Engineer: The target is the YfcL protein from Asticcacaulis taihuensis: MIDLDVDAGANAIVQLLEHYKTGQLERGVAAQQLMTFLGEAAQGMDLTADEDKRIEVYVMTLLRWIETDDLNPDEAASDLCDMRELAEANDPEFLDLLDTDAE

The starting antibody Fv is: VH: EVQLVESGGGLVQPGGSLRLSCAASGFTIDRLYIHWVRQAPGKGLEWVASIYLYKGDTYYADSVKGRFTISADTSKNTAYLQMNSLRAEDTAVYYCARSYERFGSRGRSKMSYWGQGTLVTVSS VL: DIQMTQSPSSLSASVGDRVTITCRASQSIDDNLAWYQQKPGKAPKLLIYSASKLRSGVPSRFSGSRSGTDFTLTISSLQPEDFATYYCQQGDEYSGIWTFGQGTKVEIK

A model of the two together, with the target as the first chain:
Amino acid sequence: MIDLDVDAGANAIVQLLEHYKTGQLERGVAAQQLMTFLGEAAQGMDLTADEDKRIEVYVMTLLRWIETDDLNPDEAASDLCDMRELAEANDPEFLDLLDTDAE
Amino acid sequence: EVQLVESGGGLVQPGGSLRLSCAASGFTIDRLYIHWVRQAPGKGLEWVASIYLYKGDTYYADSVKGRFTISADTSKNTAYLQMNSLRAEDTAVYYCARSYERFGSRGRSKMSYWGQGTLVTVSS
Amino acid sequence: DIQMTQSPSSLSASVGDRVTITCRASQSIDDNLAWYQQKPGKAPKLLIYSASKLRSGVPSRFSGSRSGTDFTLTISSLQPEDFATYYCQQGDEYSGIWTFGQGTKVEIK
Repeated sequence: MIDLDVDAGANAIVQLLEHYKTGQLERGVAAQQLMTFLGEAAQGMDLTADEDKRIEVYVMTLLRWIETDDLNPDEAASDLCDMRELAEANDPEFLDLLDTDAE
Repeated sequence: EVQLVESGGGLVQPGGSLRLSCAASGFTIDRLYIHWVRQAPGKGLEWVASIYLYKGDTYYADSVKGRFTISADTSKNTAYLQMNSLRAEDTAVYYCARSYERFGSRGRSKMSYWGQGTLVTVSS
Repeated sequence: DIQMTQSPSSLSASVGDRVTITCRASQSIDDNLAWYQQKPGKAPKLLIYSASKLRSGVPSRFSGSRSGTDFTLTISSLQPEDFATYYCQQGDEYSGIWTFGQGTKVEIK
């Protein structure tokens, strides 16, 4: 099982998402690992409970798009690494980019 | 802290050349757009050029096509605007700005961070 | 090419007034529109993206709305720090062009 930590590189994230896409990793487990990855990156931002919920919405949308082939694992991993960078920099754009427009 | 810092502005004669730099700090130039937007004295904002760094795609306003070239050096976390064949109407403050591309579409009209600008004066 | 027609060019208002600025696109741009505030001698600041979404940290007195190709920026109760010029902007990689409105200068009486 791939266990993402805050220092995980793009290759580890791609591997996790490929396992999800091929059915080797359950959706709930994939979602929890990605939410933990972003949540740990965002520790310094002191997010509210509502803002943490938006991380879940973002992750679930990303996994849905992987499932439908609207987003490939390499693109998703790059997105997640960018989100980690924003969170670690305490960049408020992190919150704006959690909006998936999938409402 | 996210910052964009423009440099390289100055006084240049018509027909001359100038290279502007946009140095980024607090983030890595990668899967995003860097834009150059200019503002002539007392006038509004005018988009000049954009580069999508992940794939290297470049875009130019008609007023600068063939004269200006946008580029980036990711090892220096810096974008550039090479301006050739400068004209008096190119006189402006030049800003660089960042926008993220996320999931391919939404937020394109979202220049979230801007530099302080660098003044280019094209005068005889 | 998409043209953005912004109105009015300028307005004067008192603290506490409701201020409305409009921007019209010459053709459909869906909700792909942003609003910026610029104070004299400063770079523009993003206020609103996707027509109606408030950027994090922007005061809630700012709001945006869309009706077809007509877009509106509203300041519900004008404050002294809202004295500025406001710009709308559209653009994406598919059109390959980013376009600003000509701006609206808001002056406090």

Analyst: Every structure and outcome here is a model's prediction, with nothing measured in a lab.

Engineer: Numbering each chain sequentially, with H: and L: for the antibody's heavy and light chains and no prefix for the target, the first candidate is H:Arg98His/H:Glu101Met/H:Phe103Ile/L:Ser56Gly. What does it do?

Analyst: Originally, H:Arg98 forms salt bridges with Asp91 and Glu93, H:Glu101 grazes Asp79, H:Phe103 lies against Tyr58, Trp65, Leu71 and Asp79, and L:Ser56 hydrogen-bonds to Asp96. The set is predicted to be harmless, and the starting design remains our template, the best so far. The pose shifts and H:His98 loses both bridges, but L:Arg55 pairs with Glu93, H:Met101 meets Glu75 and H:Ile103 adds Leu62. Gains may offset losses.

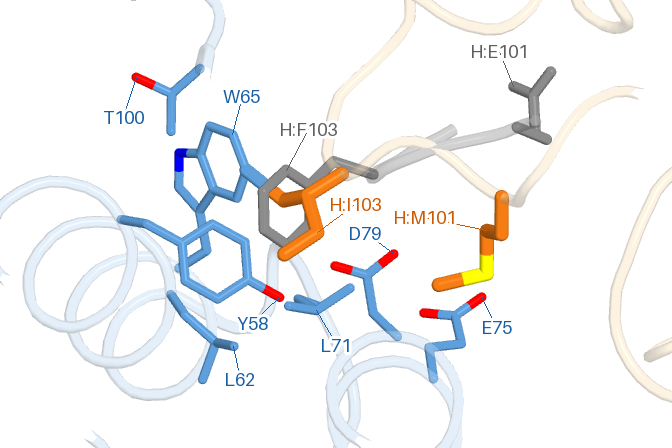
H:Phe103Ile and H:Glu101Met near Tyr58, Trp65, Glu75 and Asp79, with old side chains gray, new ones orange and target residues blue. Throughout, dashed lines are the polar contacts of just the one model drawn; the text counts only contacts that most of the models share.

Engineer: What about H:Thr28Lys/H:Arg31Lys, in CDR-H1?

Analyst: The backbone of H:Thr28 bonds to Glu85, while H:Arg31 bonds to Ser78 and pairs with Asp79. The modelled interface is about as good, so the template stays. H:Lys28 only brushes Glu85 and H:Lys31 rests on Asp82. H:Arg102 takes over the Asp79 bridge, perhaps compensating.

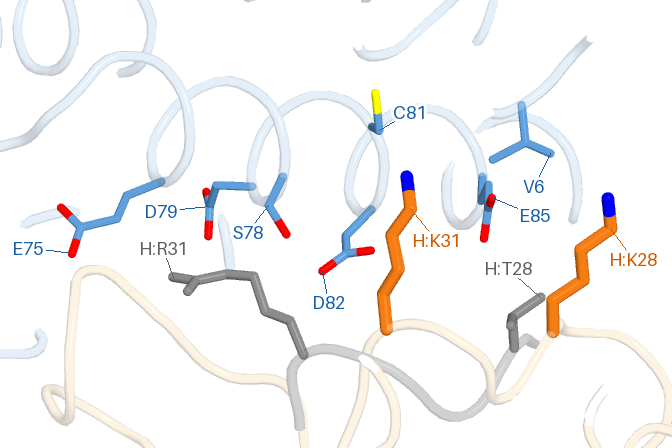
H:Arg31Lys and H:Thr28Lys beside Ser78, Asp79, Asp82 and Glu85.

Engineer: And H:Phe27Leu/H:Tyr100Glu/H:Arg102Phe/L:Lys53Pro?

Analyst: H:Phe27 skims Glu85, and H:Tyr100 covers Asp82, Leu86, Glu93 and Leu97. H:Arg102 bonds to the backbone of Leu97 and Asp99, and L:Lys53 pairs with Asp101. This candidate is less likely to bind, by the model, and is dropped. It has no reliable placement, so contacts cannot explain why. Removing positive charge and adding negative charge plausibly suits this acidic surface poorly.

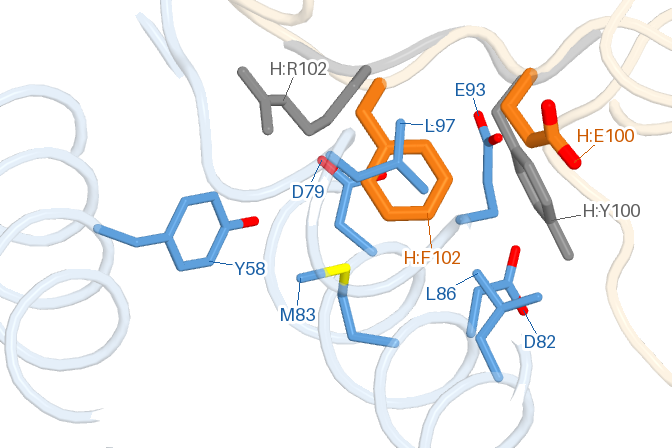
H:Arg102Phe and H:Tyr100Glu near Asp79, Asp82, Glu93 and Leu97.

Engineer: How does H:Arg31His/L:Tyr49Trp fare?

Analyst: H:Arg31 holds Ser78 and Asp79, while the framework residue L:Tyr49 leans on Asp96 and bonds to its backbone. The pair is predicted to be helpful and becomes the template. H:His31 keeps a Ser78 hydrogen bond without the salt bridge, and L:Trp49 stays against Asp96 without the backbone bond. The broader ring may cover more surface, but the contacts don't explain the gain or single out either mutation.

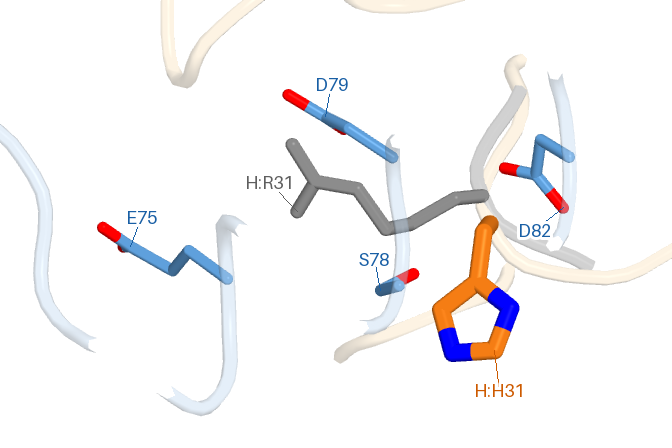
H:Arg31His beside Glu75, Ser78, Asp79 and Asp82.

Engineer: What happens with H:Arg98Phe/H:Arg102Glu, in CDR-H3?

Analyst: H:Arg98 bridges Asp91 and Glu93, and H:Arg102 touches Leu97 and bonds to the Asp99 backbone. The modelled interface deteriorates sharply, and we keep the template. The model cannot settle on a pose. A likely cause is the swing toward negative charge facing so many target carboxylates.

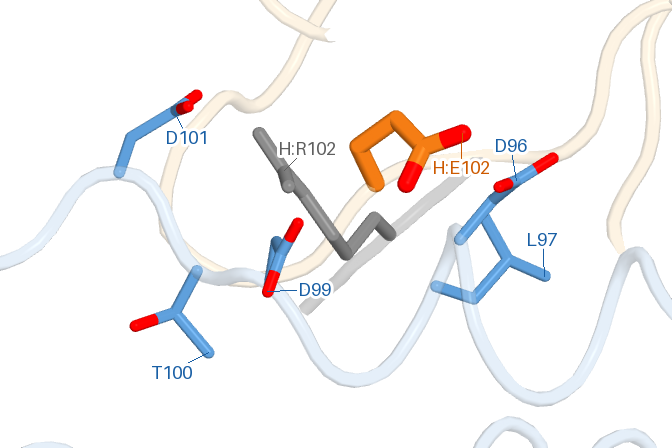
H:Arg102Glu, laid onto the template's pose, near Asp96, Leu97, Asp99 and Asp101.

Engineer: And H:Arg98Lys alone?

Analyst: The arginine spans Asp91 and Glu93. Replacing it is predicted to impair binding, so it stays. Lysine keeps the charge but pairs only with Glu93. Arginine's broad guanidinium group probably reaches both carboxylates in a way that a compact amine cannot.

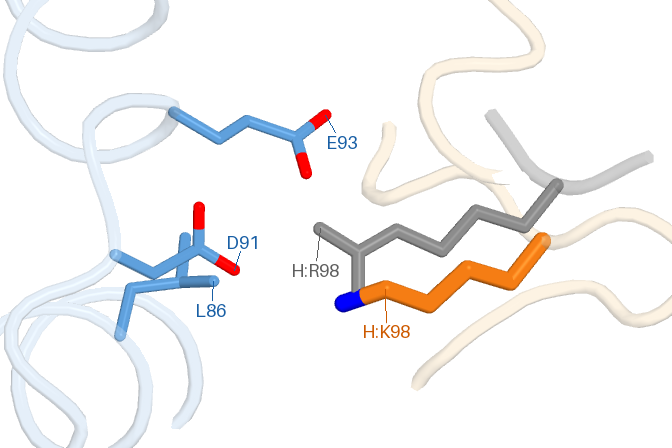
H:Arg98Lys beside Leu86, Asp91 and Glu93.

Engineer: What does H:Tyr100Lys/H:Gly104Gln/H:Arg108Thr/L:Leu54Ser do?

Analyst: H:Tyr100 sits on Asp82, Leu86 and Leu97, H:Gly104 and H:Arg108 have no lasting contact, and L:Leu54 grazes Asp96. The combination is computed to be neutral and isn't kept. H:Lys100 trades Leu86 for a salt bridge to Asp82, and H:Gln104 reaches Trp65 and Asp70. L:Ser56 loses its bonds to Asp96, which may cancel those additions.

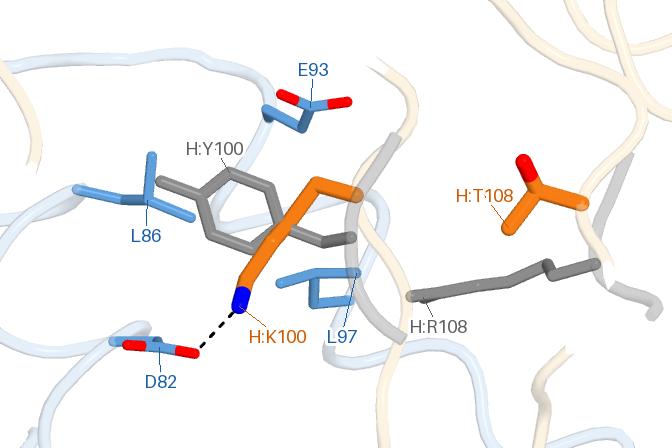
H:Tyr100Lys and H:Arg108Thr with Asp82, Leu86, Glu93 and Leu97.

Engineer: How about H:Tyr100Glu/H:Arg102Trp?

Analyst: The tyrosine contacts Asp82, Leu86 and Leu97, and the arginine Leu97 and the Asp99 backbone. This is predicted to be harmless, leaving the template unchanged. H:Glu100 sits close to the like-charged Glu93, which loses its bridge to H:Arg98. However, H:Trp102 spreads over Asp79, Asp82, Leu86 and Leu97, apparently filling in for the tyrosine. So glutamate at H:100 is tolerable in some company.

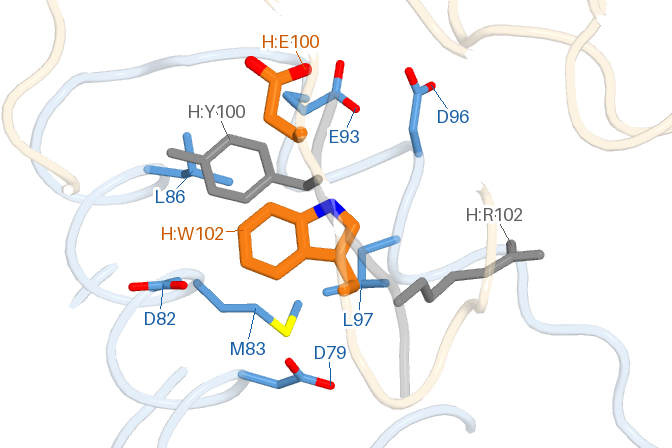
H:Arg102Trp and H:Tyr100Glu near Asp79, Leu86, Glu93 and Leu97.

Engineer: What comes of H:Gly104Leu/H:Ser105Asn?

Analyst: Neither old residue touches the target consistently. The modelled interface improves, and this becomes the template. H:Leu104 nestles among Tyr58, Leu62, Trp65, Leu71 and Thr100, with its backbone bonded to Asp79. H:Asn105 bonds to the Asp101 backbone, and H:Arg108 now meets that residue too. Burying leucine in a largely hydrophobic patch is a plausible reason, though the mutations come together.

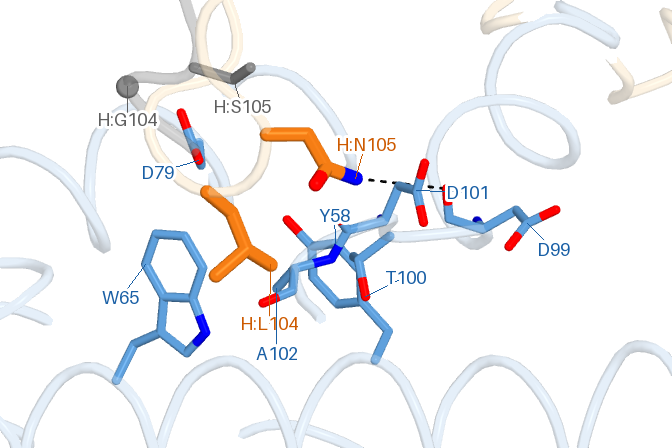
H:Gly104Leu and H:Ser105Asn near Tyr58, Trp65, Asp79 and Asp101, with the old binder laid onto the new pose.

Engineer: And H:Thr28Ser/H:Arg108Ile?

Analyst: H:Thr28 bonds to Glu85 through its backbone, and H:Arg108 now pairs with Asp101. Predicted binding hardly changes, so the template stands. Serine preserves the backbone bond, while isoleucine only skims Asp101. That salt bridge seems dispensable, perhaps because it lies near the target's exposed end.

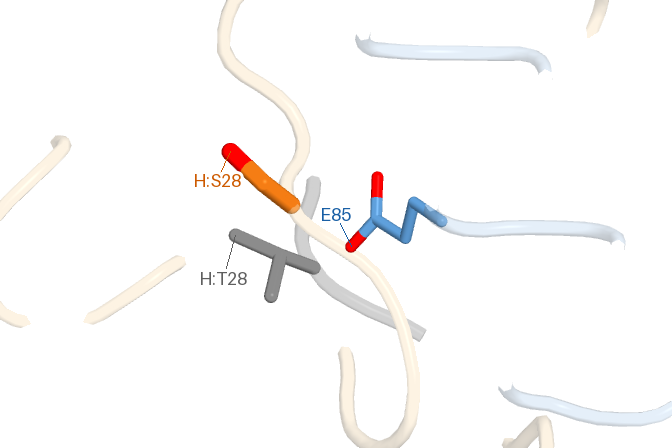
H:Thr28Ser beside Glu85.

Engineer: What about H:Arg98Ile/L:Arg55Tyr?

Analyst: H:Arg98 still bridges Asp91 and Glu93, and L:Arg55 brushes Asp96. The pair is computed to be neutral and is not carried forward. H:Ile98 loses touch with the target, but L:Tyr55 bonds to Glu93 and rests on Asp96, while H:Ile29 gains contact with Asp82, Glu85 and Leu86. As in the first candidate, losing H:Arg98 seems tolerable when L:55 takes up Glu93.

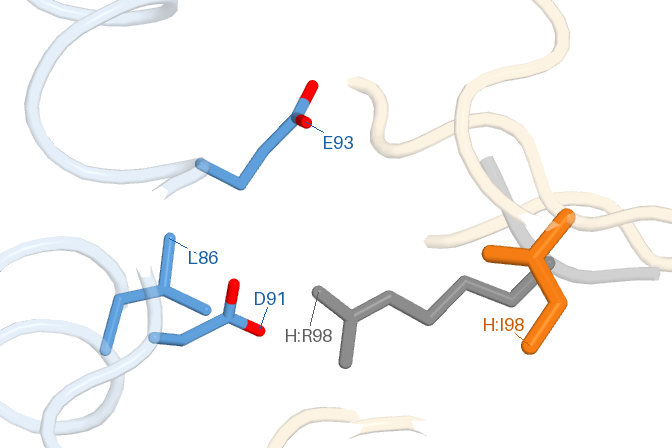
H:Arg98Ile near Leu86, Asp91 and Glu93.

Engineer: What does H:Arg102Ile do by itself?

Analyst: In this template, the arginine only lies against Leu97. The mutation is predicted to improve binding, giving a new template. Isoleucine keeps Leu97 and adds Asp79. The arginine forms no salt bridge here, so a compact hydrophobic side chain probably fits beside Leu97 at less cost than a partly buried charge.

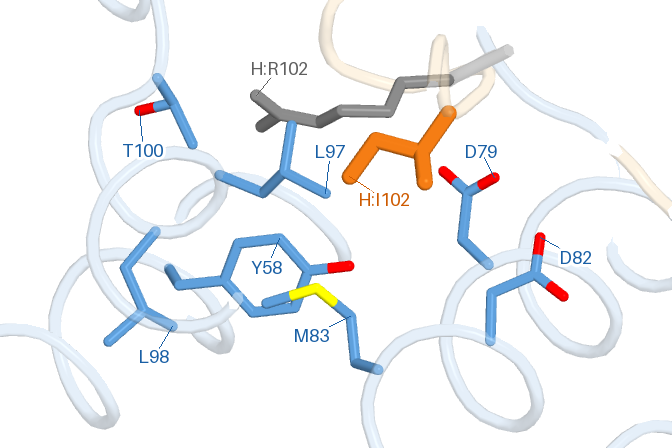
H:Arg102Ile among Tyr58, Asp79, Met83 and Leu97.

Engineer: And H:Ile102Tyr/H:Leu104Met?

Analyst: H:Ile102 touches Asp79 and Leu97, while H:Leu104 sits among Tyr58, Thr61, Leu62, Trp65 and Thr100. The swap is predicted to be harmless, and the template remains. H:Tyr102 keeps Leu97 and trades Asp79 for a hydrogen bond to Glu93. H:Met104 occupies the same patch and reaches Leu71, suggesting that the site accepts either hydrophobic side chain.

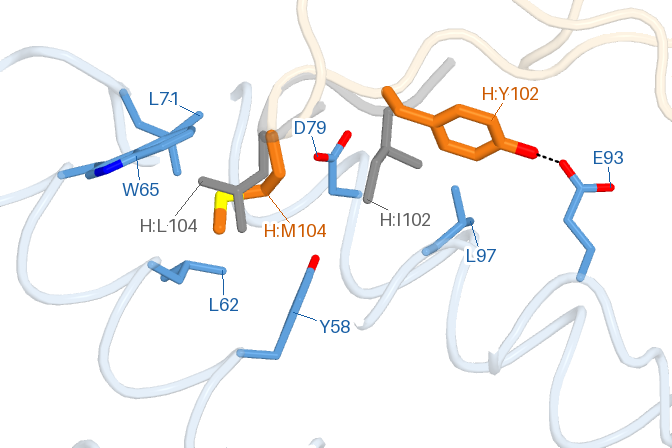
H:Leu104Met and H:Ile102Tyr near Tyr58, Trp65, Glu93 and Leu97.

Engineer: How does H:Asp30Tyr/H:Asn105Tyr/H:Tyr113Ser/L:Lys53Gly fare?

Analyst: H:Asp30 sits near the like-charged Glu85, and H:Asn105 skims Leu97 and Asp99 through Asp101. H:Tyr113 bonds to Asp91, while L:Lys53 bonds to the Asp99 backbone and pairs with Asp101. The set is computed to be unfavorable and is discarded. H:Tyr105 settles on Leu97 and Thr100, but H:Ser113 and L:Gly53 lose the target, and H:Leu104 slips off Leu62. The lost polar contacts may outweigh the new packing and the relieved repulsion.

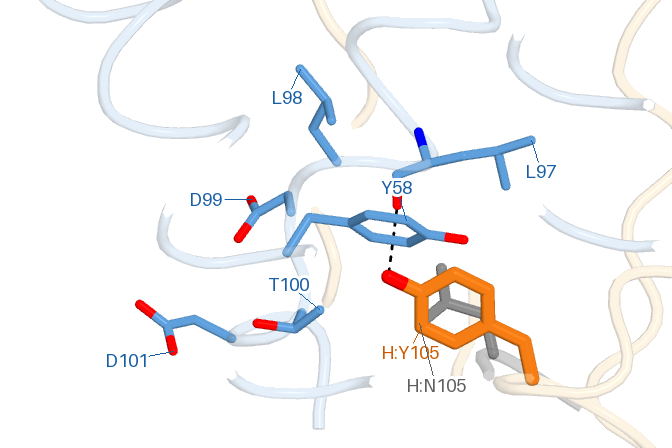
H:Asn105Tyr near Leu97, Asp99, Thr100 and Asp101.

Engineer: What about H:His31Lys/L:Arg55Asp?

Analyst: H:His31 now hydrogen-bonds to Asp82, and L:Arg55 grazes Asp96. By the model, this candidate is less likely to bind, so the template holds. H:Lys31 gains a salt bridge to Asp82, but L:Asp55 puts negative charge beside Asp96, and L:Ser56 loses a hydrogen bond there. Repulsion is the likelier cause, since lysine at H:31 is tolerated in an earlier candidate.

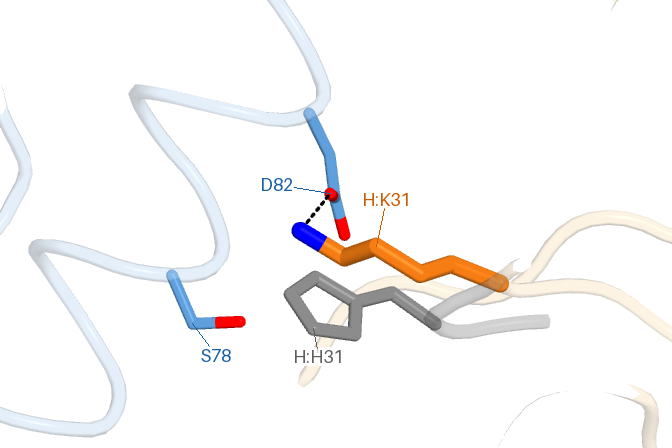
H:His31Lys beside Ser78 and Asp82.

Engineer: And H:His31Arg/H:Tyr100Val/H:Phe103Tyr/L:Ser95Thr?

Analyst: H:His31 holds Asp82, and H:Tyr100 covers Asp82, Leu86, Glu93 and Leu97. H:Phe103 lies along Glu75, Ser78 and Asp79, and L:Ser95 has no stable contact. Together the mutations are predicted to be helpful, and they enter the template. The restored H:Arg31 bonds to Ser78 and pairs with Asp82, while H:Val100 keeps Glu93 and Leu97. H:Tyr103 retains Glu75 and Asp79, and L:Thr95 stays clear of the target. The smaller valine may leave Asp82 free for the arginine, but no mutation is isolated.

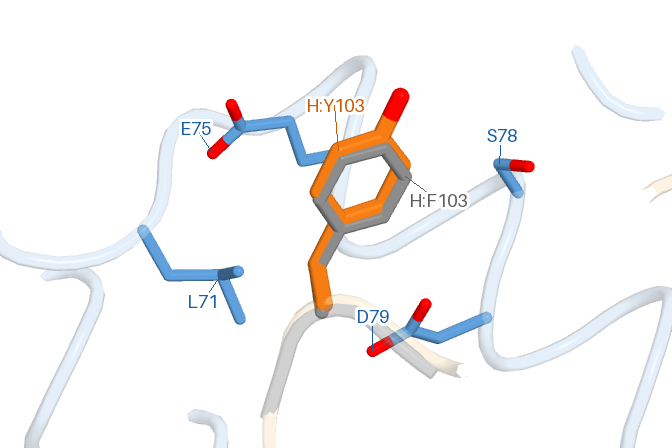
H:Phe103Tyr beside Leu71, Glu75, Ser78 and Asp79.

Engineer: What happens with H:Tyr103Arg/H:Arg106Asn?

Analyst: H:Tyr103 rests on Glu75 and Asp79, with a backbone bond to the latter, and H:Arg106 bonds to the Asp70 backbone. The pair is predicted to be very harmful and is rejected. H:Arg103 keeps those contacts and adds Leu71, yet forms no salt bridge, while H:Asn106 loses Asp70. Losing the ring or that bond may matter, but the contacts don't account for so large a drop.

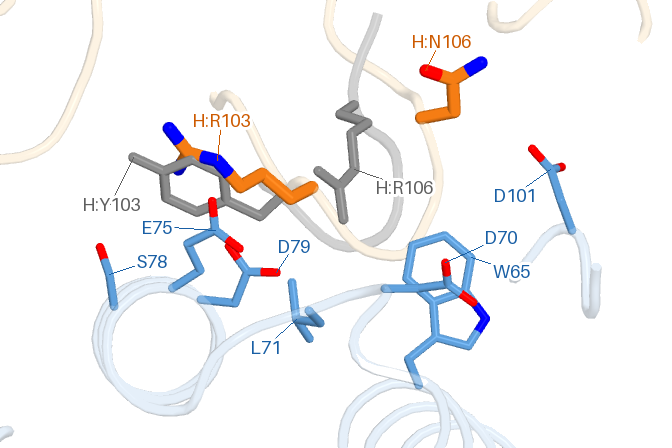
H:Tyr103Arg and H:Arg106Asn near Asp70, Leu71, Glu75 and Asp79.

Engineer: Which design is best overall?

Analyst: The current template, which differs from the start by H:Tyr100Val/H:Arg102Ile/H:Phe103Tyr/H:Gly104Leu/H:Ser105Asn/L:Tyr49Trp/L:Ser95Thr. The model places it confidently and finds it far more likely to bind than the starting design.

Its sequence is: VH: EVQLVESGGGLVQPGGSLRLSCAASGFTIDRLYIHWVRQAPGKGLEWVASIYLYKGDTYYADSVKGRFTISADTSKNTAYLQMNSLRAEDTAVYYCARSVEIYLNRGRSKMSYWGQGTLVTVSS VL: DIQMTQSPSSLSASVGDRVTITCRASQSIDDNLAWYQQKPGKAPKLLIWSASKLRSGVPSRFSGSRSGTDFTLTISSLQPEDFATYYCQQGDEYTGIWTFGQGTKVEIK

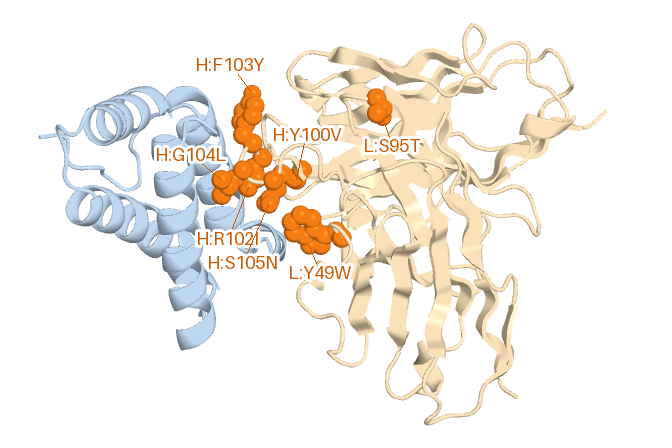
The whole final complex, with the target pale blue, the binder pale orange and side chains that differ from the start as orange spheres.

Engineer: So what does this target want from a binder?

Analyst: The predictions favor a CDR-H3 with hydrophobic residues at its center and positive or hydrogen-bonding groups around them. That means leucine or methionine at H:104 for the Tyr58, Leu62 and Trp65 patch, and an uncharged residue at H:102 against Leu97, with isoleucine best supported. Valine fits at H:100, and the best design has an aromatic ring at H:103 along Glu75 and Asp79.

For the acidic surroundings, they favor H:Arg31 at Ser78 and Asp82, H:Arg98 and H:Tyr113 at Asp91, and H:Arg98, H:Lys110 and H:Ser112 at Glu93. H:Arg106 holds the Asp70 backbone, L:Trp49 and L:Ser56 meet Asp96, and L:Lys53 pairs with Asp101.

They disfavor lysine at H:98 and, on evidence from combined mutations, acidic residues at H:102 or L:55, stripping H:Tyr113 and L:Lys53, and replacing H:Tyr103 and H:Arg106 together. Even on this acidic target, positive charge appears useful mainly where it finds a partner.